# Editing a minibinder against a Flavobacterium DUF1508 domain-containing protein

Target sequence: MGKFVTTKKPCGKYQVILKSKAGNILLLSSEYTAKISCKKTIELLRIYSQDADKYQKKTTVDWEFYFYLKSKNGQTIGTSPKYLSTFSREQVIERIKKTAPLADVEDLS

Starting binder: FEELERLHNIARLRMKYVSRRFQRREELRRRGRSDPALDADIRAGAEAALRAIEPLVAELRRLGGYKYYQRDANRMEYYARYYLRALA

All structures and outcomes here were computed by comparing predicted complexes, not measured.

## F1→V + Y68→Q + Y69→W + M76→L

With these edits, predicted affinity fell below that of the reference (the best design so far, initially the starting binder). Binder V1 lost touch with target F87. In helix 3, Q68 still hydrogen-bonded to target T86 but no longer reached E90, while W69 and L76 kept their predecessors' partners. Reduced coverage of the target may explain the drop.

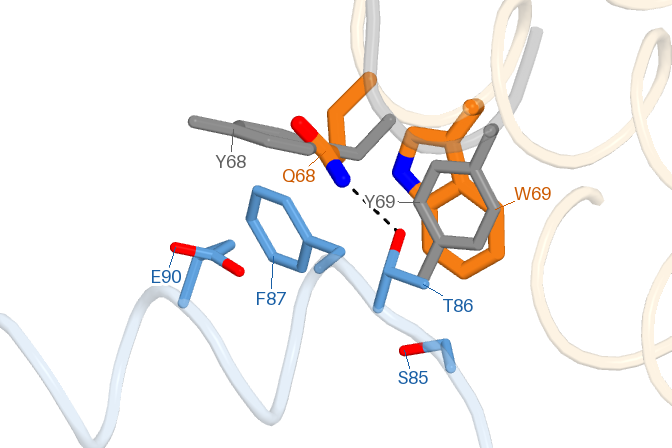
Y68→Q and Y69→W beside target S85, T86, F87 and E90, with old side chains gray, new ones orange and target residues blue. These views use one predicted model apiece and draw its polar contacts as dashes; the discussion ignores those that don't recur across predictions.

## Q70→D + R75→Q

This mutant was predicted to bind about as tightly as the reference, and was not kept. Binder position 70 made no lasting contact either way. Q75 still lay against target W63 but lost the hydrogen bond to target T59, and binder Y68 lost its backbone bond to target T86. Both bonds therefore seemed dispensable here.

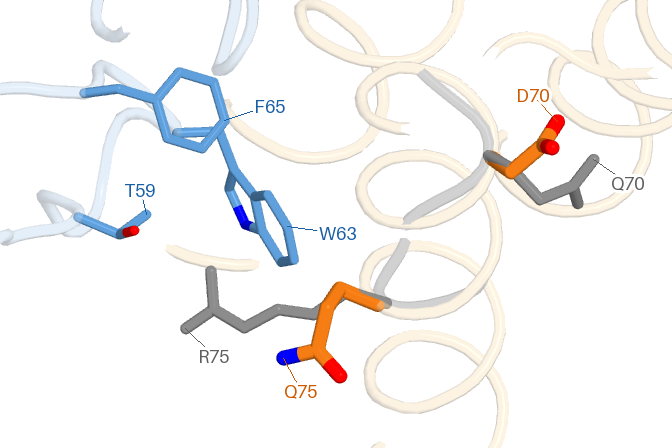
R75→Q and Q70→D with target T59, W63 and F65.

## R12→K

In the R12→K mutant, predicted binding was far weaker, with no reliable placement on the target. From helix 1, R12 had hydrogen-bonded to the backbone of target D62 and rested against W63 and L84. Lysine preserves the charge, so arginine's reach and flat, hydrogen-bonding guanidinium group probably mattered.

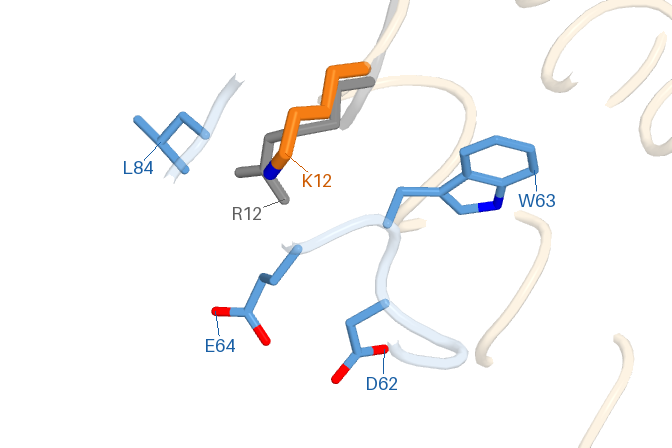
R12→K with target D62, W63, E64 and L84.

## R12→E + K16→R + Y66→W + M76→Q

These edits sharply lowered predicted affinity and left the binding mode uncertain. E12 put a negative charge near acidic target D62 and could not donate arginine's hydrogen bond. That was a plausible cause, but the binder residues touching target D62 (K16), F87 (Y66) and W63 (M76) changed too.

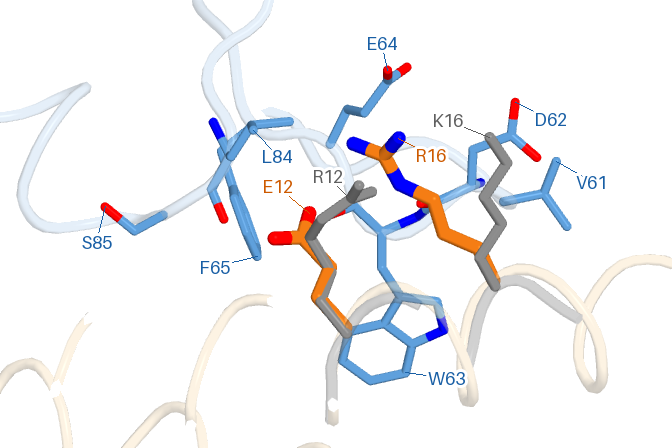
R12→E and K16→R, overlaid on the earlier pose, with target V61 through F65, L84 and S85.

## Y66→M + Y69→I

The resulting binder was predicted to be far looser than the reference and could not be docked convincingly. Both tyrosines, one in a loop and one in helix 3, had touched target F87. Aliphatic replacements may have suited that ring poorly, though their separate effects were unknown.

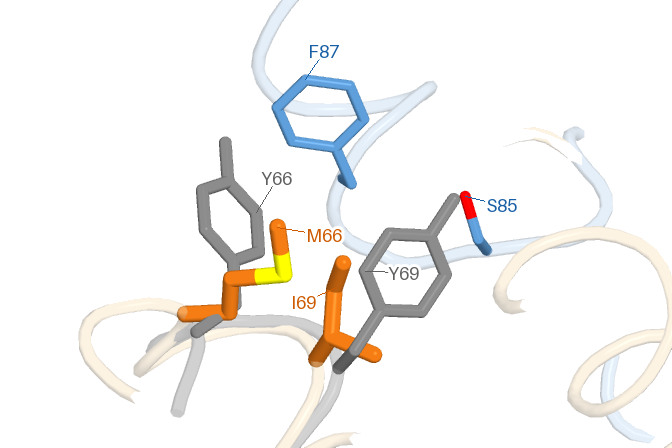
Y69→I and Y66→M, overlaid on the earlier pose, with target S85 and F87.

## R12→E + Q23→A + Y68→W + Y69→W

Here the modelled association was much weaker, with no dependable pose. Binder Q23 had only grazed target V61, whereas the tryptophans added bulk beside target F87. Since even lysine had been costly at binder position 12, losing that arginine might have been enough.

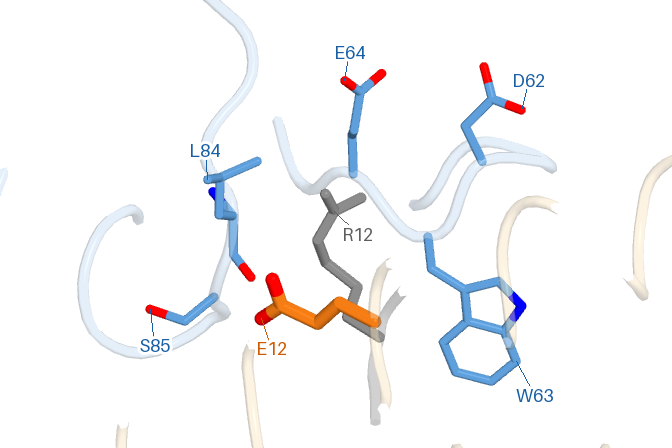
R12→E, overlaid on the earlier pose, with target D62, W63, E64, L84 and S85.

## Y69→F + Y79→H

Predicted affinity rose with this pair, and the mutant became the reference. Binder F69 kept its contact with target F87 but no longer touched S85, and H79 met target W63 as tyrosine had. Both positions kept an aromatic ring while shedding a hydroxyl. No new contact at either explained the gain, and neither edit could be credited alone.

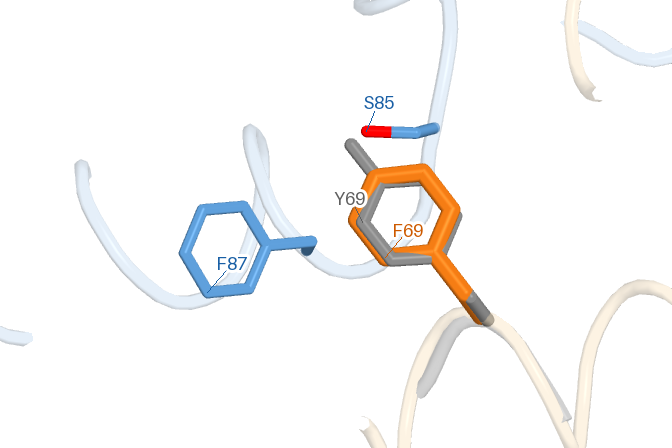
Y69→F with target S85 and F87.

## H8→M + M15→F + S19→Y + F69→V

This mutant was expected to bind far more loosely than the reference, and its position was unresolved. In helix 1, M15 had lain against target W63 and S19 had hydrogen-bonded to it, so larger rings may have crowded the tryptophan. The binder's contacts with target S85 (H8) and F87 (F69) were also at stake.

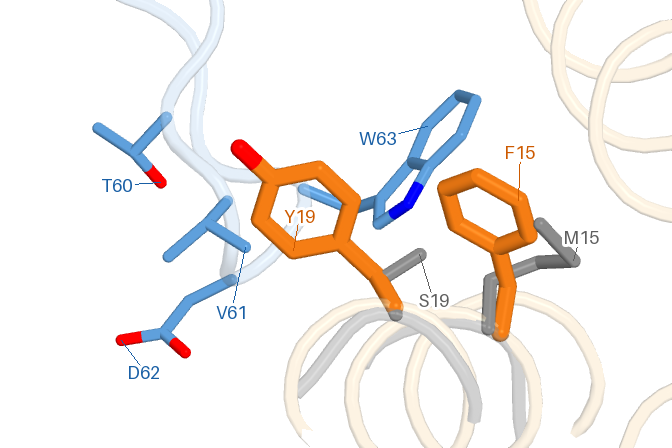
S19→Y and M15→F, overlaid on the earlier pose, with target T60, V61, D62 and W63.

## K16→P + Q23→N

In this mutant, predicted binding was weaker. Binder P16 still touched target D62, but lacked lysine's charge and could have strained helix 1. The shorter N23 only brushed target V61, which Q23 had been resting against. A new hydrogen bond from binder R12 to the backbone of target W63 did not compensate.

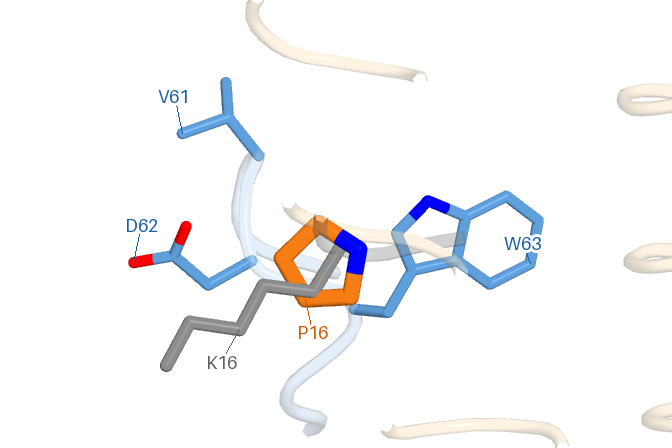
K16→P with target V61, D62 and W63.

## K16→I + R20→H

These edits cut predicted affinity steeply, leaving no trustworthy complex. Binder K16 had touched target D62, while R20 had formed a salt bridge with it and contacted V61. Isoleucine is neutral and histidine mostly so, which probably deprived the aspartate of its positive partners.

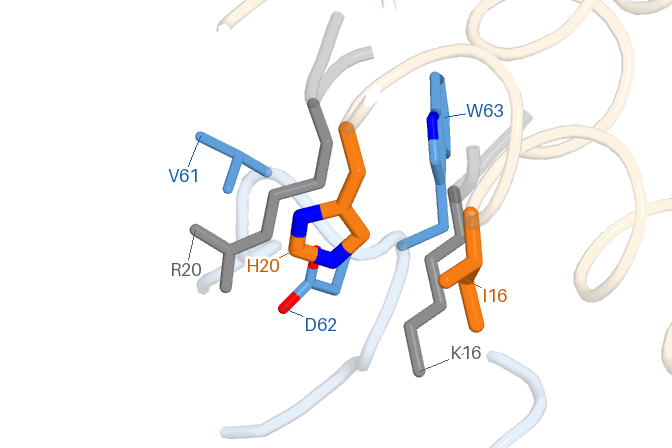
K16→I and R20→H with target V61, D62 and W63.

## K16→L

The single mutant was predicted to bind far less tightly, with no well-defined pose. Leucine put a hydrophobic group where lysine had met target D62, suggesting that lysine's polar tip was useful. Charge alone could not be the whole explanation, because the proline-containing mutant had suffered less.

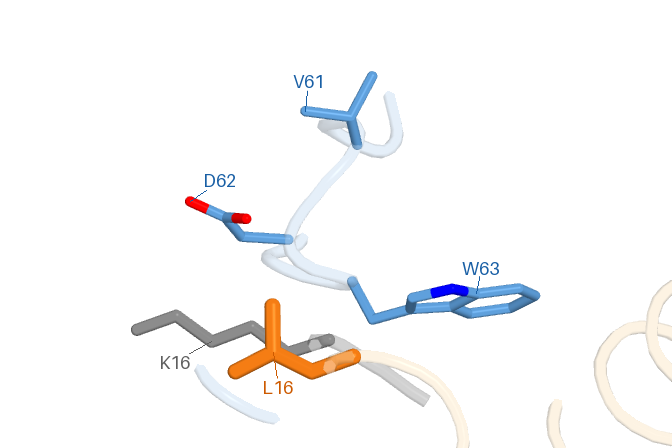
K16→L with target V61, D62 and W63.

## M15→Q + R75→W

Modelled binding was much weaker in this mutant, whose docking was uncertain. Both original binder residues had flanked target W63. Since R75→Q had been tolerated, the lost hydrogen bond to target T59 was an unlikely cause. Tryptophan's bulk or glutamine's polarity at position 15 seemed more plausible.

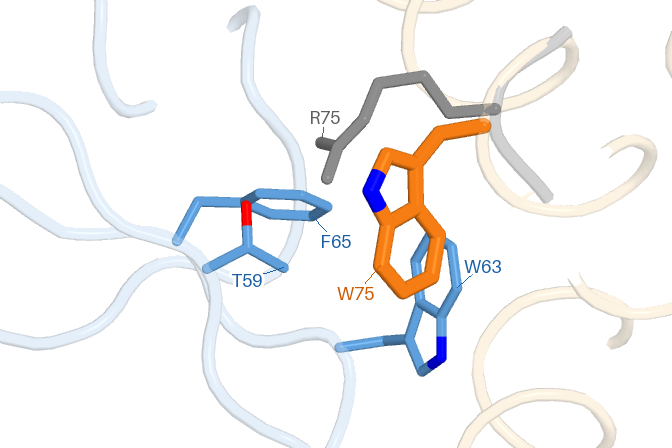
R75→W, overlaid on the earlier pose, with target T59, W63 and F65.

## M76→F

This edit raised predicted affinity and was carried into the reference. Like methionine, F76 in helix 3 rested against target W63, and binder Y68 gained side-by-side contact with target T86. A rigid aromatic ring probably fitted the tryptophan's broad surface better than a flexible chain did.

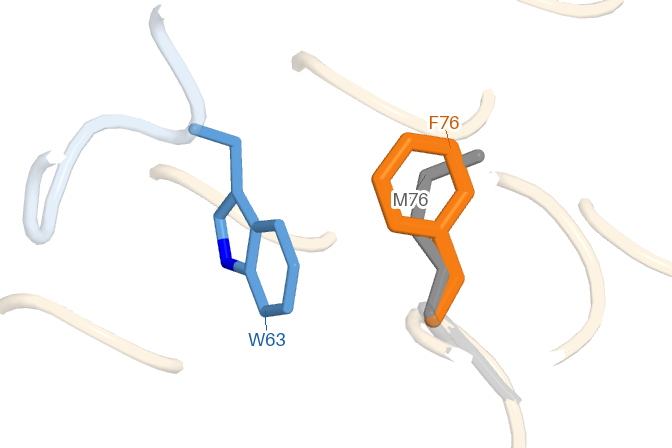
M76→F with target W63.

## N9→E + R14→A + Q23→V + A88→N

This mutant was predicted to bind more tightly and became the reference. Binder V23 kept the contact with target V61, now pairing two hydrophobic side chains. E9 only skimmed target L84, as asparagine had, and binder positions 14 and 88 remained without stable contacts. Binder D72 newly touched target F65, but the gain could not be assigned to one edit.

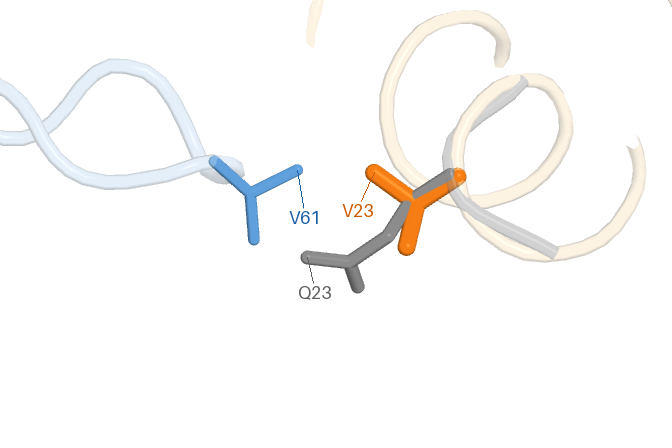
Q23→V with target V61.

## E9→M + Y68→I

With this pair, predicted binding was weaker than in the reference. Binder M9 lost the faint contact with target L84. I68 still touched target T86, F87 and E90, but its backbone hydrogen bond to T86 disappeared, as did binder D72's contact with target F65. Because that bond had seemed dispensable earlier, a poorer fit without the ring was a likelier explanation.

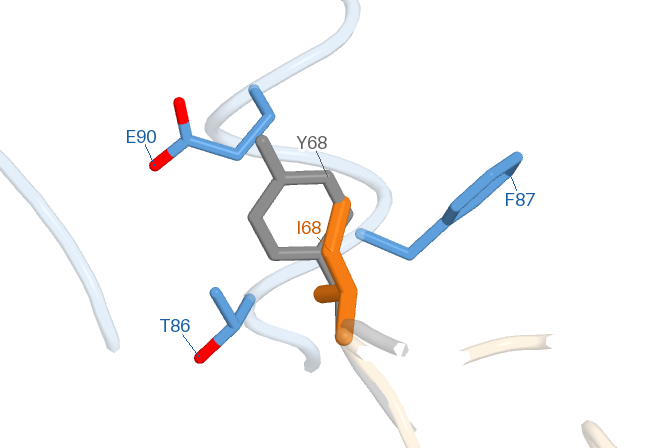
Y68→I with target T86, F87 and E90.

## D72→V

Predicted affinity dropped sharply with this edit, and the binder shifted. In helix 3, D72 had hydrogen-bonded to both the backbone and side chain of target T86. Valine still touched T86 but could make neither bond, and lost contact with target F65. Binder S19 also lost its bond to target W63, and binder R75 let go of target T59, suggesting that the aspartate anchored the whole arrangement.

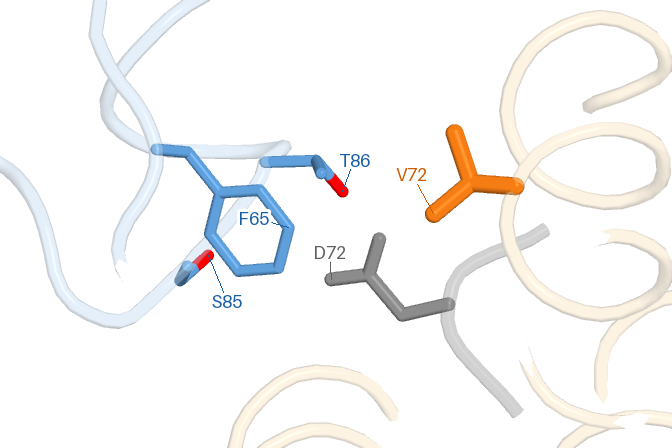
D72→V with target F65, S85 and T86.

## R12→Y + F69→V

This mutant was expected to be a far looser binder and found no credible pose. Tyrosine probably could not reproduce R12's bond to the backbone of target D62, and valine offered target F87 less surface than phenylalanine. Either could have been responsible.

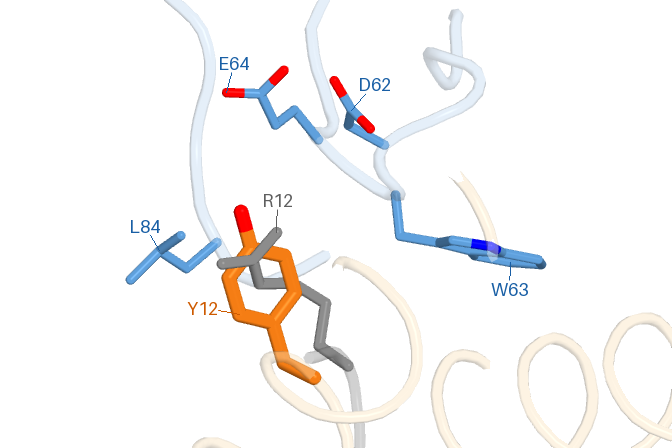
R12→Y with target D62, W63, E64 and L84.

## E9→R + S19→F + Y68→N + F69→Y

Computed binding was far weaker here, with the complex poorly defined. Binder F19 could not supply serine's hydrogen bond to target W63, and N68 removed a ring from beside target T86, F87 and E90. R9 reversed a peripheral charge and Y69 restored the starting residue, so the first two changes were the stronger suspects.

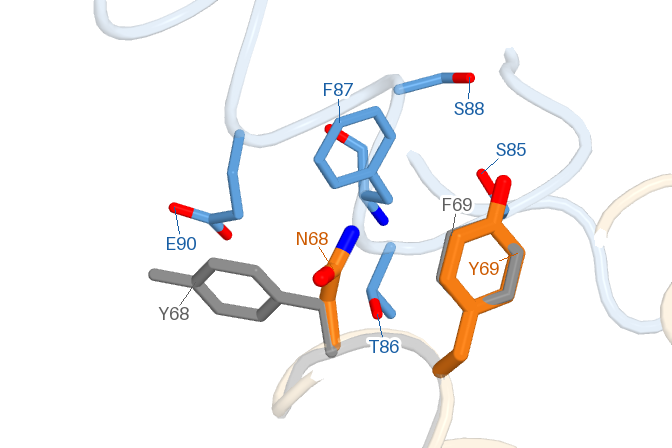
Y68→N and F69→Y, overlaid on the earlier pose, with target S85, T86, F87, S88 and E90.

## F1→L + K16→R + S19→M + F69→G

These edits greatly reduced predicted affinity, and the binder could not be placed reliably. Both binder phenylalanines had touched target F87, and glycine also tends to destabilize helices. M19 gave up the hydroxyl that bonded to target W63, while R16 kept a positive charge near target D62. Their effects could not be separated.

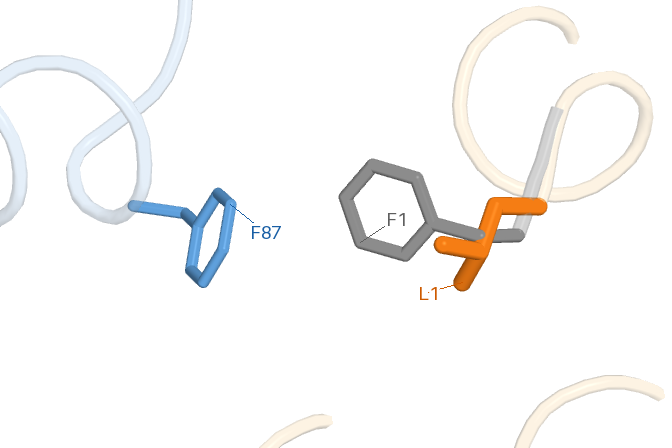
F1→L, overlaid on the earlier pose, with target F87.

## The final design and what the target wants

The best design carried N9→E + R14→A + Q23→V + Y69→F + M76→F + Y79→H + A88→N. It was predicted to bind far better than the starting binder, with a confidently modelled interface.

Final binder: FEELERLHEIARLAMKYVSRRFVRREELRRRGRSDPALDADIRAGAEAALRAIEPLVAELRRLGGYKYFQRDANRFEYHARYYLRALN

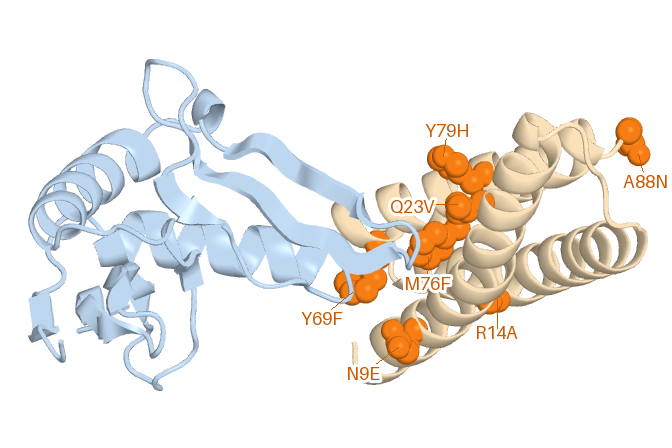
The final complex, with the target pale blue, the binder pale orange and side chains that differ from the start as orange spheres.

The predictions favored two hydrophobic contact patches, secured by polar anchors. Around target W63, they favored binder F76, alongside M15, H79 and a small hydrogen-bonding S19, with V23 against nearby target V61. Around target F87, they favored aromatic rings at binder positions 1, 68 and 69. Apart from F76, these preferences rested on combined edits.

The clearest polar requirements were binder R12 for the backbone of target D62, K16 beside that aspartate, and D72 for target T86. Binder R20 added a salt bridge to target D62, whereas binder position 75 appeared to tolerate glutamine.

The predictions argued against replacing R12, even with lysine, and against hydrophobic substitutes for K16 or D72. Less directly, they disfavored bulky residues at binder position 19 and the removal of rings facing target F87.